# Varying a minibinder against cytosine deaminase

The target is cytosine deaminase.

Target sequence: MAILSDMDAFGVRVAYQQAKKSYDEGGIPIGSCIVHTTSRGVEVLGQGHNSRVQKSSATLHGEISALEDAGRLKAEVYRGATIYTTLSPCIMCTGAILLYKIPRVVIAENRNFVGGEELLRKNGVEVVVLDDDQCKELMGRFIKERPNIWYEDIGENVPNA

Starting binder sequence: GLSEDEKRFKDFMEKMKELFAAAEEFAEKNVERVGTPEGKEEVKKEFQKLLEEFAKKLEPKAREAFIKNMEIFENAFMGNIEYVYEKIKEAQ

Co-folded model of the target and the binder:
Amino acid sequence: MAILSDMDAFGVRVAYQQAKKSYDEGGIPIGSCIVHTTSRGVEVLGQGHNSRVQKSSATLHGEISALEDAGRLKAEVYRGATIYTTLSPCIMCTGAILLYKIPRVVIAENRNFVGGEELLRKNGVEVVVLDDDQCKELMGRFIKERPNIWYEDIGENVPNA
Amino acid sequence: GLSEDEKRFKDFMEKMKELFAAAEEFAEKNVERVGTPEGKEEVKKEFQKLLEEFAKKLEPKAREAFIKNMEIFENAFMGNIEYVYEKIKEAQ
């Protein structure tokens, strides 16, 4: 079991810390961060979690929250970045990634949800899926505990509600 | 021949690989210590020192960026080593 074996392991752990924070607050446990690695160093440009519950937001998914935290950046900065997210990005977040031409997305897990991975790949984004047990466990637990909130976040109704 | 920027990037990435290898080795030697609050705090302080020594090896701009993110590295490490400890405990 690798603890911090490389940059992708690091990025996923940062994203997971955001997911855990959201869960502890009663929110949807999806976390993200944006990491820029250059010859000048490694920088976490922004991090955040799904804030639908915490902020009554229709748009603040983990990826969007991380982009908001990173703030206003020049185009070339995004082109050197990797976005790390605990769950496959929905179509809204996929659009944001494509808009800024972020070249690489690392997804901790896509068992609980599969979003815009195919669209990202078709548009030249490198997509890595790690199948991370810790992220799968946390999101799976939330879906069992609060299915109404989860389905609401992806614009759907709970089956057999 | 690599360009000057390509050389600096390669050198930085090799140092980061060294950090990750050192962090993994540190975790393997210390995972059982995080089973108590006192042990967690000791491990956290020792890992912080490891990060501080690593930062000294970096060029000034890389060092500045690393120090700015050092708490994030530390928190990610501590969260993960505690998770590994819990998995070892569950297997017992």

All structures and binding effects here are model predictions, so experiments might show something different.

## Trial 1: F20R

In the binder's first helix, F20 rests against target L4, S5, D6, M7 and F10. What happens when arginine takes its place?

Prediction: F20R is computed to be strongly unfavorable, and the starting design remains the reference. No reliable pose emerges, so there are no new contacts to interpret. A charged side chain probably suits this partly nonpolar patch less well than an aromatic ring.

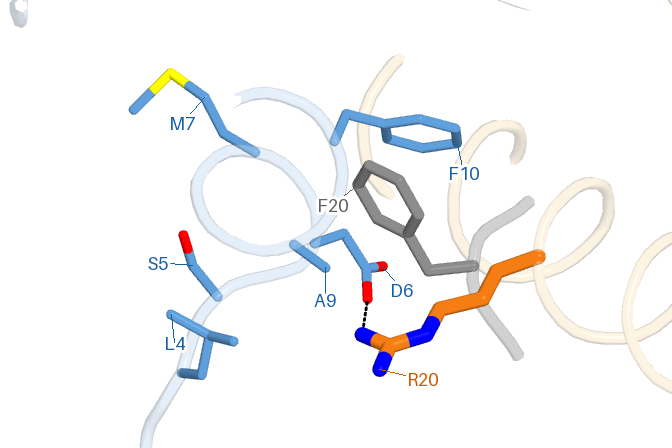
Binder F20R beside target L4, D6, M7 and F10, with the old side chain gray, the new one orange and target residues blue. Dashes in these pictures mark polar contacts in a single prediction; only those that persist from model to model count as bonds in the text.

## Trial 2: Y83L

Binder Y83, in the third helix, touches target M1 and Q134. How does leucine compare?

Prediction: Y83L is predicted to weaken binding and is set aside. Leucine keeps the contact with target Q134 but loses M1, while binder K87 parts from target M1 and E137. The longer tyrosine may help hold this end of the helix against the target.

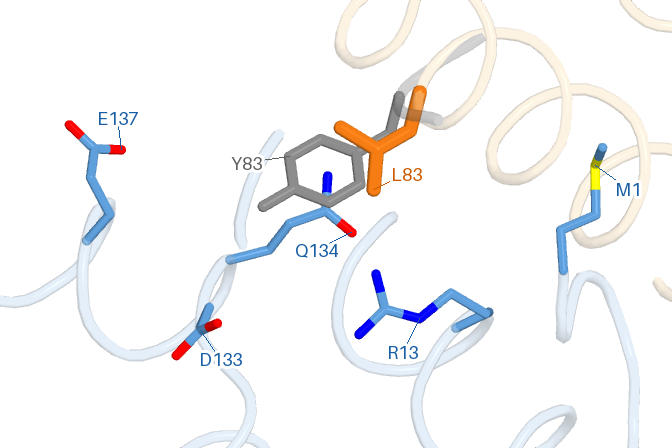
Binder Y83L with target M1, Q134 and E137.

## Trial 3: A76Y

The small A76 of the binder's third helix sits against target F10. What does a tyrosine do here?

Prediction: The variant comes out behind in the prediction, leaving the reference unchanged. Tyrosine reaches target A9 and R13 as well as F10, but binder F20 loses target L4 and S5. The added bulk seems to gain local contact at the expense of the fit elsewhere.

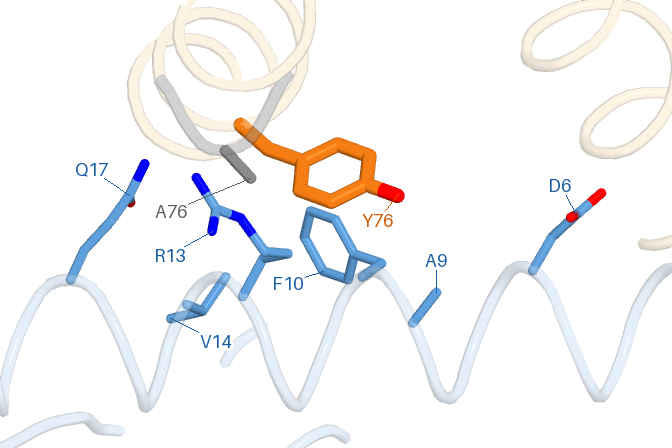
Binder A76Y near target A9, F10 and R13.

## Trial 4: A65K

Binder A65, also in the third helix, only grazes target R40, G41, V42 and E43. Does a lysine change anything?

Prediction: A65K is computed to be favorable and enters the reference. Lysine still only brushes these residues and target T38, while contacts appear between binder R8 and target S39, and between binder A76 and target R13. Attraction to the negative target E43 may help, but the contacts offer no clear explanation.

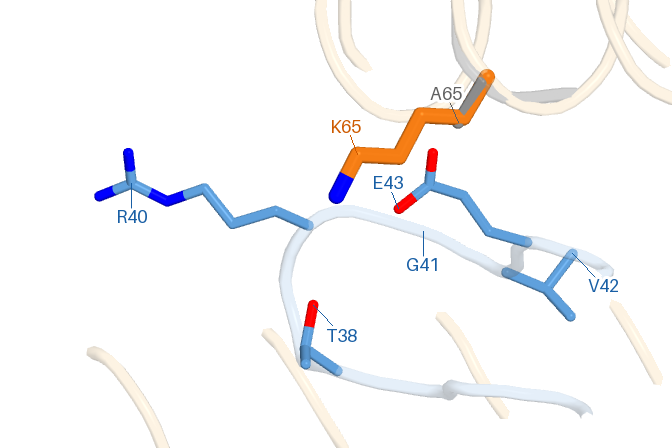
Binder A65K alongside target T38 and R40 through E43.

## Trial 5: F73W

From the third helix, binder F73 meets target F10 and V42. How does the larger ring system of tryptophan fare?

Prediction: F73W is predicted to strengthen binding and is carried forward. Tryptophan keeps both partners and adds target M7, V14 and V44, although a few contacts elsewhere are lost. Its broad face plausibly covers this hydrophobic surface more fully.

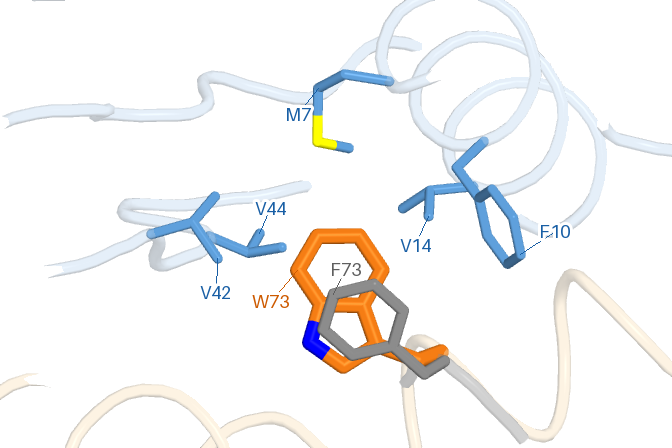
Binder F73W among target M7, F10, V14, V42 and V44.

## Trial 6: N80D

In the reference, N80 of the binder's third helix lies against target L4 and R13. What follows from a negative charge here?

Prediction: Computed binding is essentially unchanged, so N80 stays. Aspartate forms a salt bridge with target R13, touches I3 and hydrogen bonds to the L4 backbone. The cost of stripping water from the charged groups may cancel their attraction.

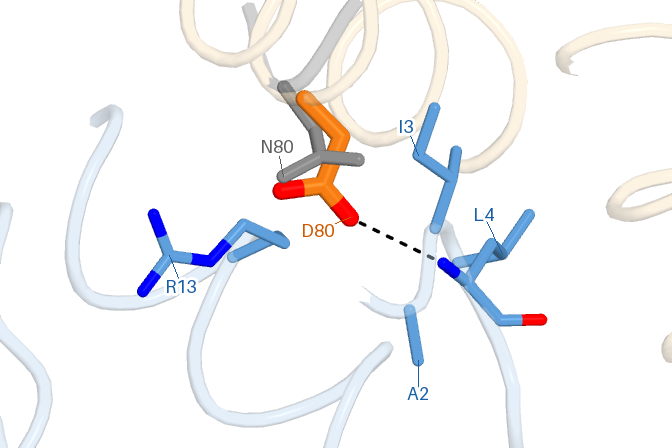
Binder N80D with target I3, L4 and R13.

## Trial 7: F12L/M16Y/K61E

In the binder's first helix, F12 contacts target G41 and V42, and binder M16 also meets V42. Binder K61, in the third helix, scarcely reaches target R40. What do the three mutations do together?

Prediction: The combination comes out ahead in the prediction and becomes the reference. Binder L12 retains only target G41, binder Y16 spans target M7 and V42, and binder E61 forms a salt bridge with target R40. Wider aromatic packing or charge pairing could contribute, but this trial cannot assign the credit.

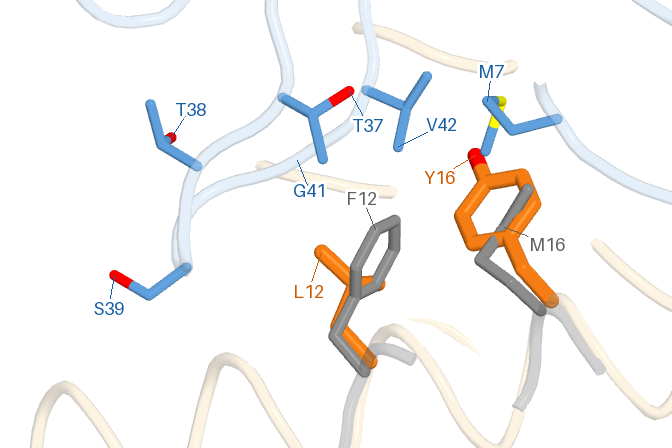
Binder F12L/M16Y near target M7, T37, G41 and V42.

## Trial 8: I72F

Binder I72, in the third helix, nestles among target F10, V14 and V44. How does another hydrophobic residue, phenylalanine, compare?

Prediction: I72F is predicted to weaken binding greatly and is dropped. The binder adopts a different pose, with the new ring against target D6, M7, G41 and V42. The original site probably accommodates a compact, branched side chain but lacks room for a rigid ring.

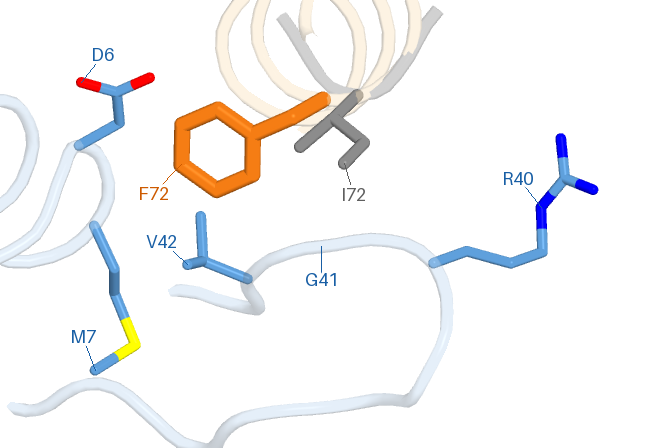
Binder I72F with target D6, M7, G41 and V42, the old binder laid onto the new pose.

## Trial 9: E61R

Binder E61 touches target R40 and forms a salt bridge with it. What if its charge is reversed?

Prediction: The variant comes out about level in the prediction, and E61 stays. Arginine still lies against target R40 despite their like charges, and binder R8 regains target S39. The salt bridge apparently contributes little, perhaps because water screens the charges at this loop.

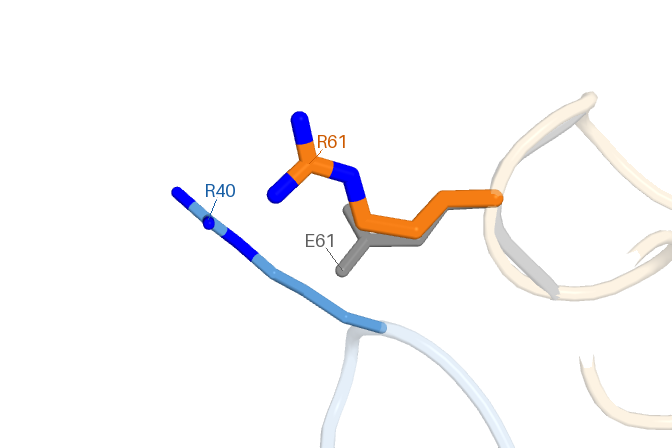
Binder E61R beside target R40.

## Trial 10: F20R

Binder F20 now covers target L4, S5, D6 and M7. How does arginine fare in the current reference?

Prediction: The mutation is computed to be unfavorable and is not kept. Arginine makes a salt bridge with target D6 and touches A9 and F10, but leaves L4, S5 and M7. Binder A23 and A27 also lose target L4 and I3, respectively. The charge pair seems a poor trade for packing along the target's N-terminal segment.

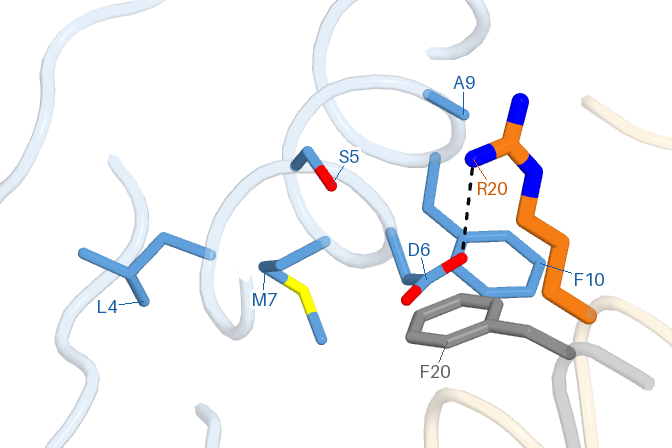
Binder F20R with target L4, D6, M7, A9 and F10.

## Trial 11: E61I

Binder E61 is still paired with target R40. What happens with an uncharged isoleucine?

Prediction: E61I is computed to be roughly neutral, so the reference stands. Isoleucine leans on target R40 without a salt bridge. Since negative, positive and nonpolar side chains fare alike, charge appears to matter little here.

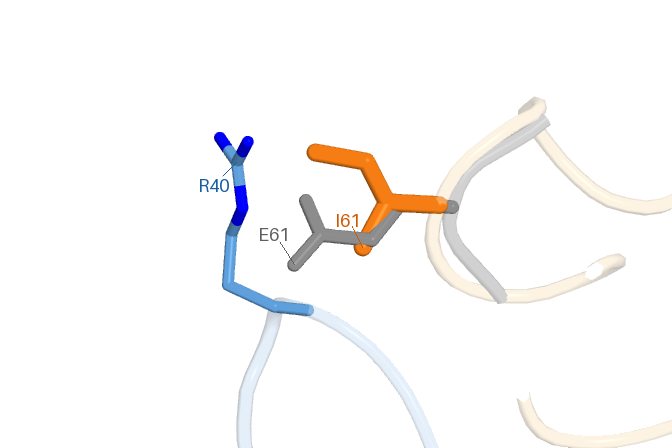
Binder E61I next to target R40.

## Trial 12: L12I

Binder L12 touches only target G41. Does moving the branch in its side chain matter?

Prediction: Predicted binding stays about the same, and L12 is retained. Isoleucine also meets target G41, while binder K65 trades its own contact with that glycine for a hydrogen bond to the target R40 backbone. Either isomer seems able to supply this modest packing.

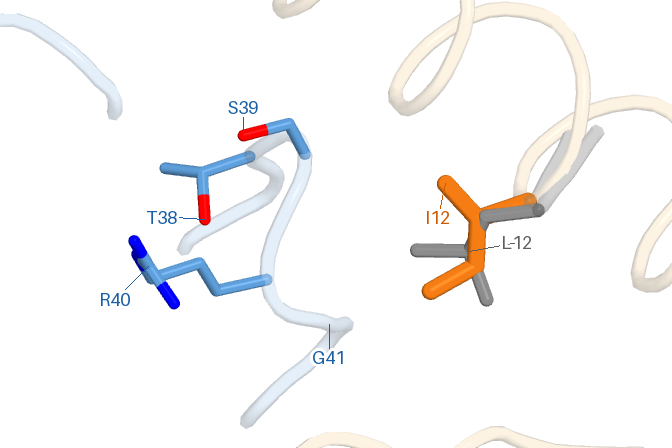
Binder L12I beside target T38 through G41.

## Trial 13: F9T/F20S/A62T

In the first helix, binder F9 lies along target T37, T38 and S39, and binder F20 along target L4 through M7. Binder A62, in the third helix, shares a backbone hydrogen bond with target R40. What comes of putting small polar residues at all three positions?

Prediction: This variant comes out far behind in the prediction and is discarded. Binder T9 and T62 hydrogen bond to the backbone of target S39 and R40, respectively, but binder S20 makes no lasting contact. Losing two aromatic surfaces is a likely cause, though the individual effects cannot be separated.

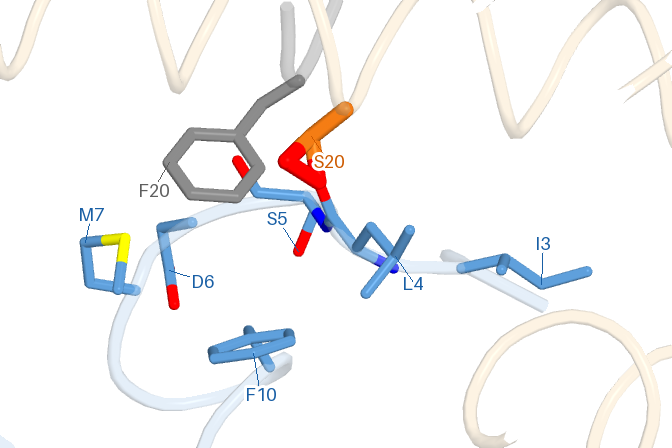
Binder F20S with target I3 through M7 and F10.

## Trial 14: F20I/A27D/F47V

Binder F20 covers target L4 through M7, and binder A27, further along the first helix, touches target I3. From the second helix, binder F47 just brushes target L4. How does the design respond when all three change?

Prediction: Together the mutations are computed to be highly unfavorable, and none is kept. Binder I20 only skims target D6, A9 and F10, while binder D27 and V47 hold no stable target contact. Smaller hydrophobic side chains and a charge placed near target I3 could each disrupt the packing.

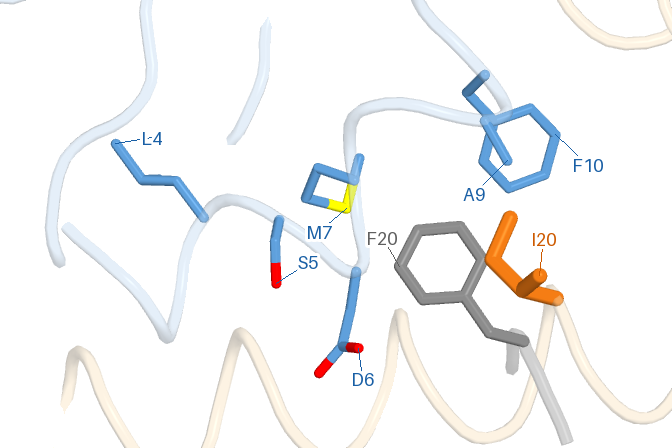
Binder F20I near target L4, D6, M7, A9 and F10.

## Trial 15: N69Q

Binder N69, in the third helix, touches target V44 and hydrogen bonds to its backbone. What does one more methylene group do?

Prediction: No appreciable change in binding is predicted, and the reference keeps N69. Glutamine preserves the hydrogen bond and also touches target E43. An amide of either length appears able to reach this strand.

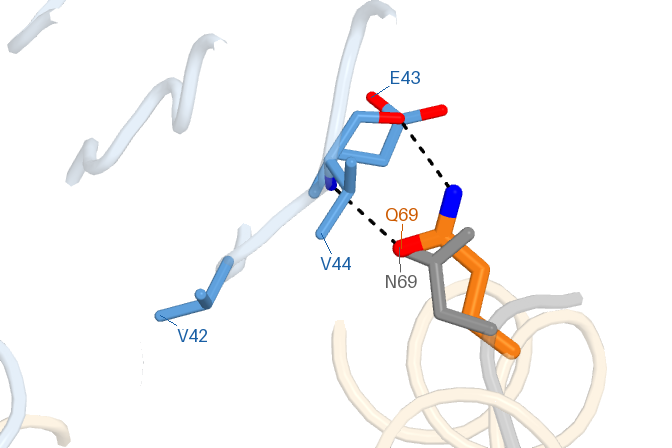
Binder N69Q along target V42, E43 and V44.

## Trial 16: K65H/W73I/Y83E

Binder K65 now rests on target G41 and E43, and binder W73 on target L4 and F10. Binder Y83 meets target M1 and Q134 and hydrogen bonds to E137. What is the effect of replacing all three?

Prediction: The set is predicted to weaken binding, so the reference holds. Binder H65 keeps its partners and adds a hydrogen bond to target E43, but binder I73 retains only target F10. Binder E83 leaves its former partners to hydrogen bond with the target's Y16. Lost aromatic packing would fit the earlier results at positions 73 and 83, although no mutation is isolated here.

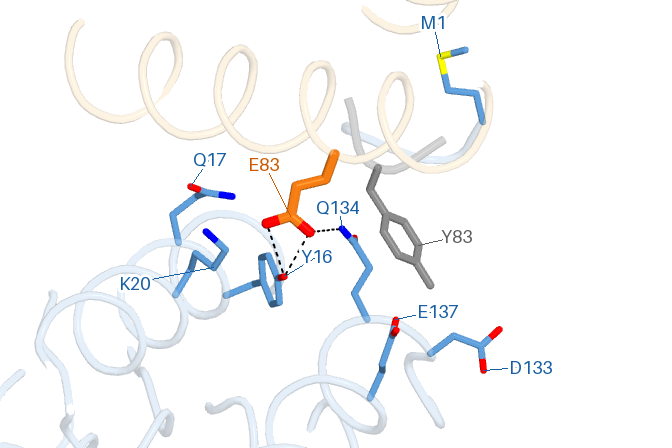
Binder Y83E with target M1, Y16, Q134 and E137.

## Trial 17: L12F/E61K/F77N

Binder L12 touches target G41, binder E61 pairs with target R40, and binder F77, in the third helix, lies against target I3 and L4. What if the first two revert to their starting residues while F77 becomes asparagine?

Prediction: By a wide margin, the variant comes out behind in the prediction and is not adopted. Binder F12 meets target R40, G41 and V42, binder K61 has no persistent partner, and binder N77 merely grazes target R13. Removing the ring from target I3 and L4 is a plausible cause, but the reversions may share responsibility.

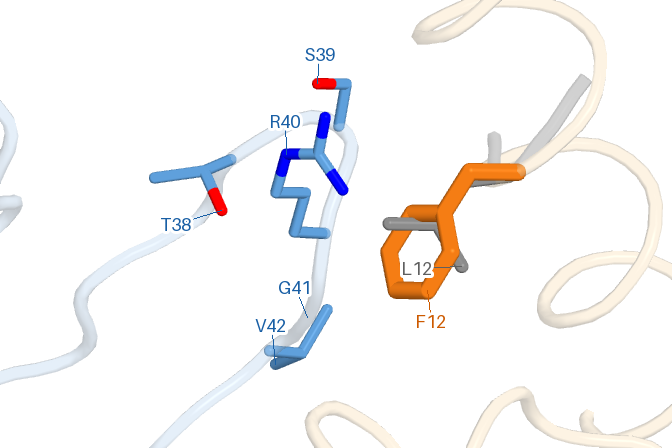
Binder L12F beside target R40, G41 and V42.

## The design and its interface

The best design carries F12L/M16Y/K61E/A65K/F73W and comes out far ahead of the start in the prediction, with a confidently modelled interface.

Final binder sequence: GLSEDEKRFKDLMEKYKELFAAAEEFAEKNVERVGTPEGKEEVKKEFQKLLEEFAKKLEPEAREKFIKNMEIWENAFMGNIEYVYEKIKEAQ

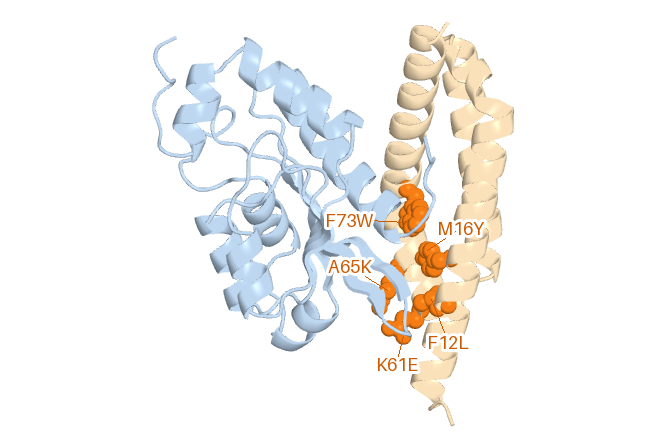
The whole final complex, with the target pale blue, the binder pale orange and side chains that differ from the start as orange spheres.

What does this target want from a binder? The predictions favor well-fitted hydrophobic packing from the first and third helices. That means an aromatic F20 along target L4 through M7, a broad W73 by target F10, a branched I72 among target F10, V14 and V44, and Y83 reaching target M1 and Q134. Binder F9, Y16 and F77 add aromatic contacts, though their value is tested only in combinations.

Along the target's R40 to V44 stretch, the predictions favor lysine over alanine at binder position 65. They accept either amide at 69, leucine or isoleucine at 12, and either charge or none at 61.

They disfavor enlarging binder I72 to phenylalanine or A76 to tyrosine, and giving up the rings at 20 or 83. Salt bridges from positions 61 and 80 bring no clear predicted gain on their own, and one from position 20 does not make up for the packing it replaces.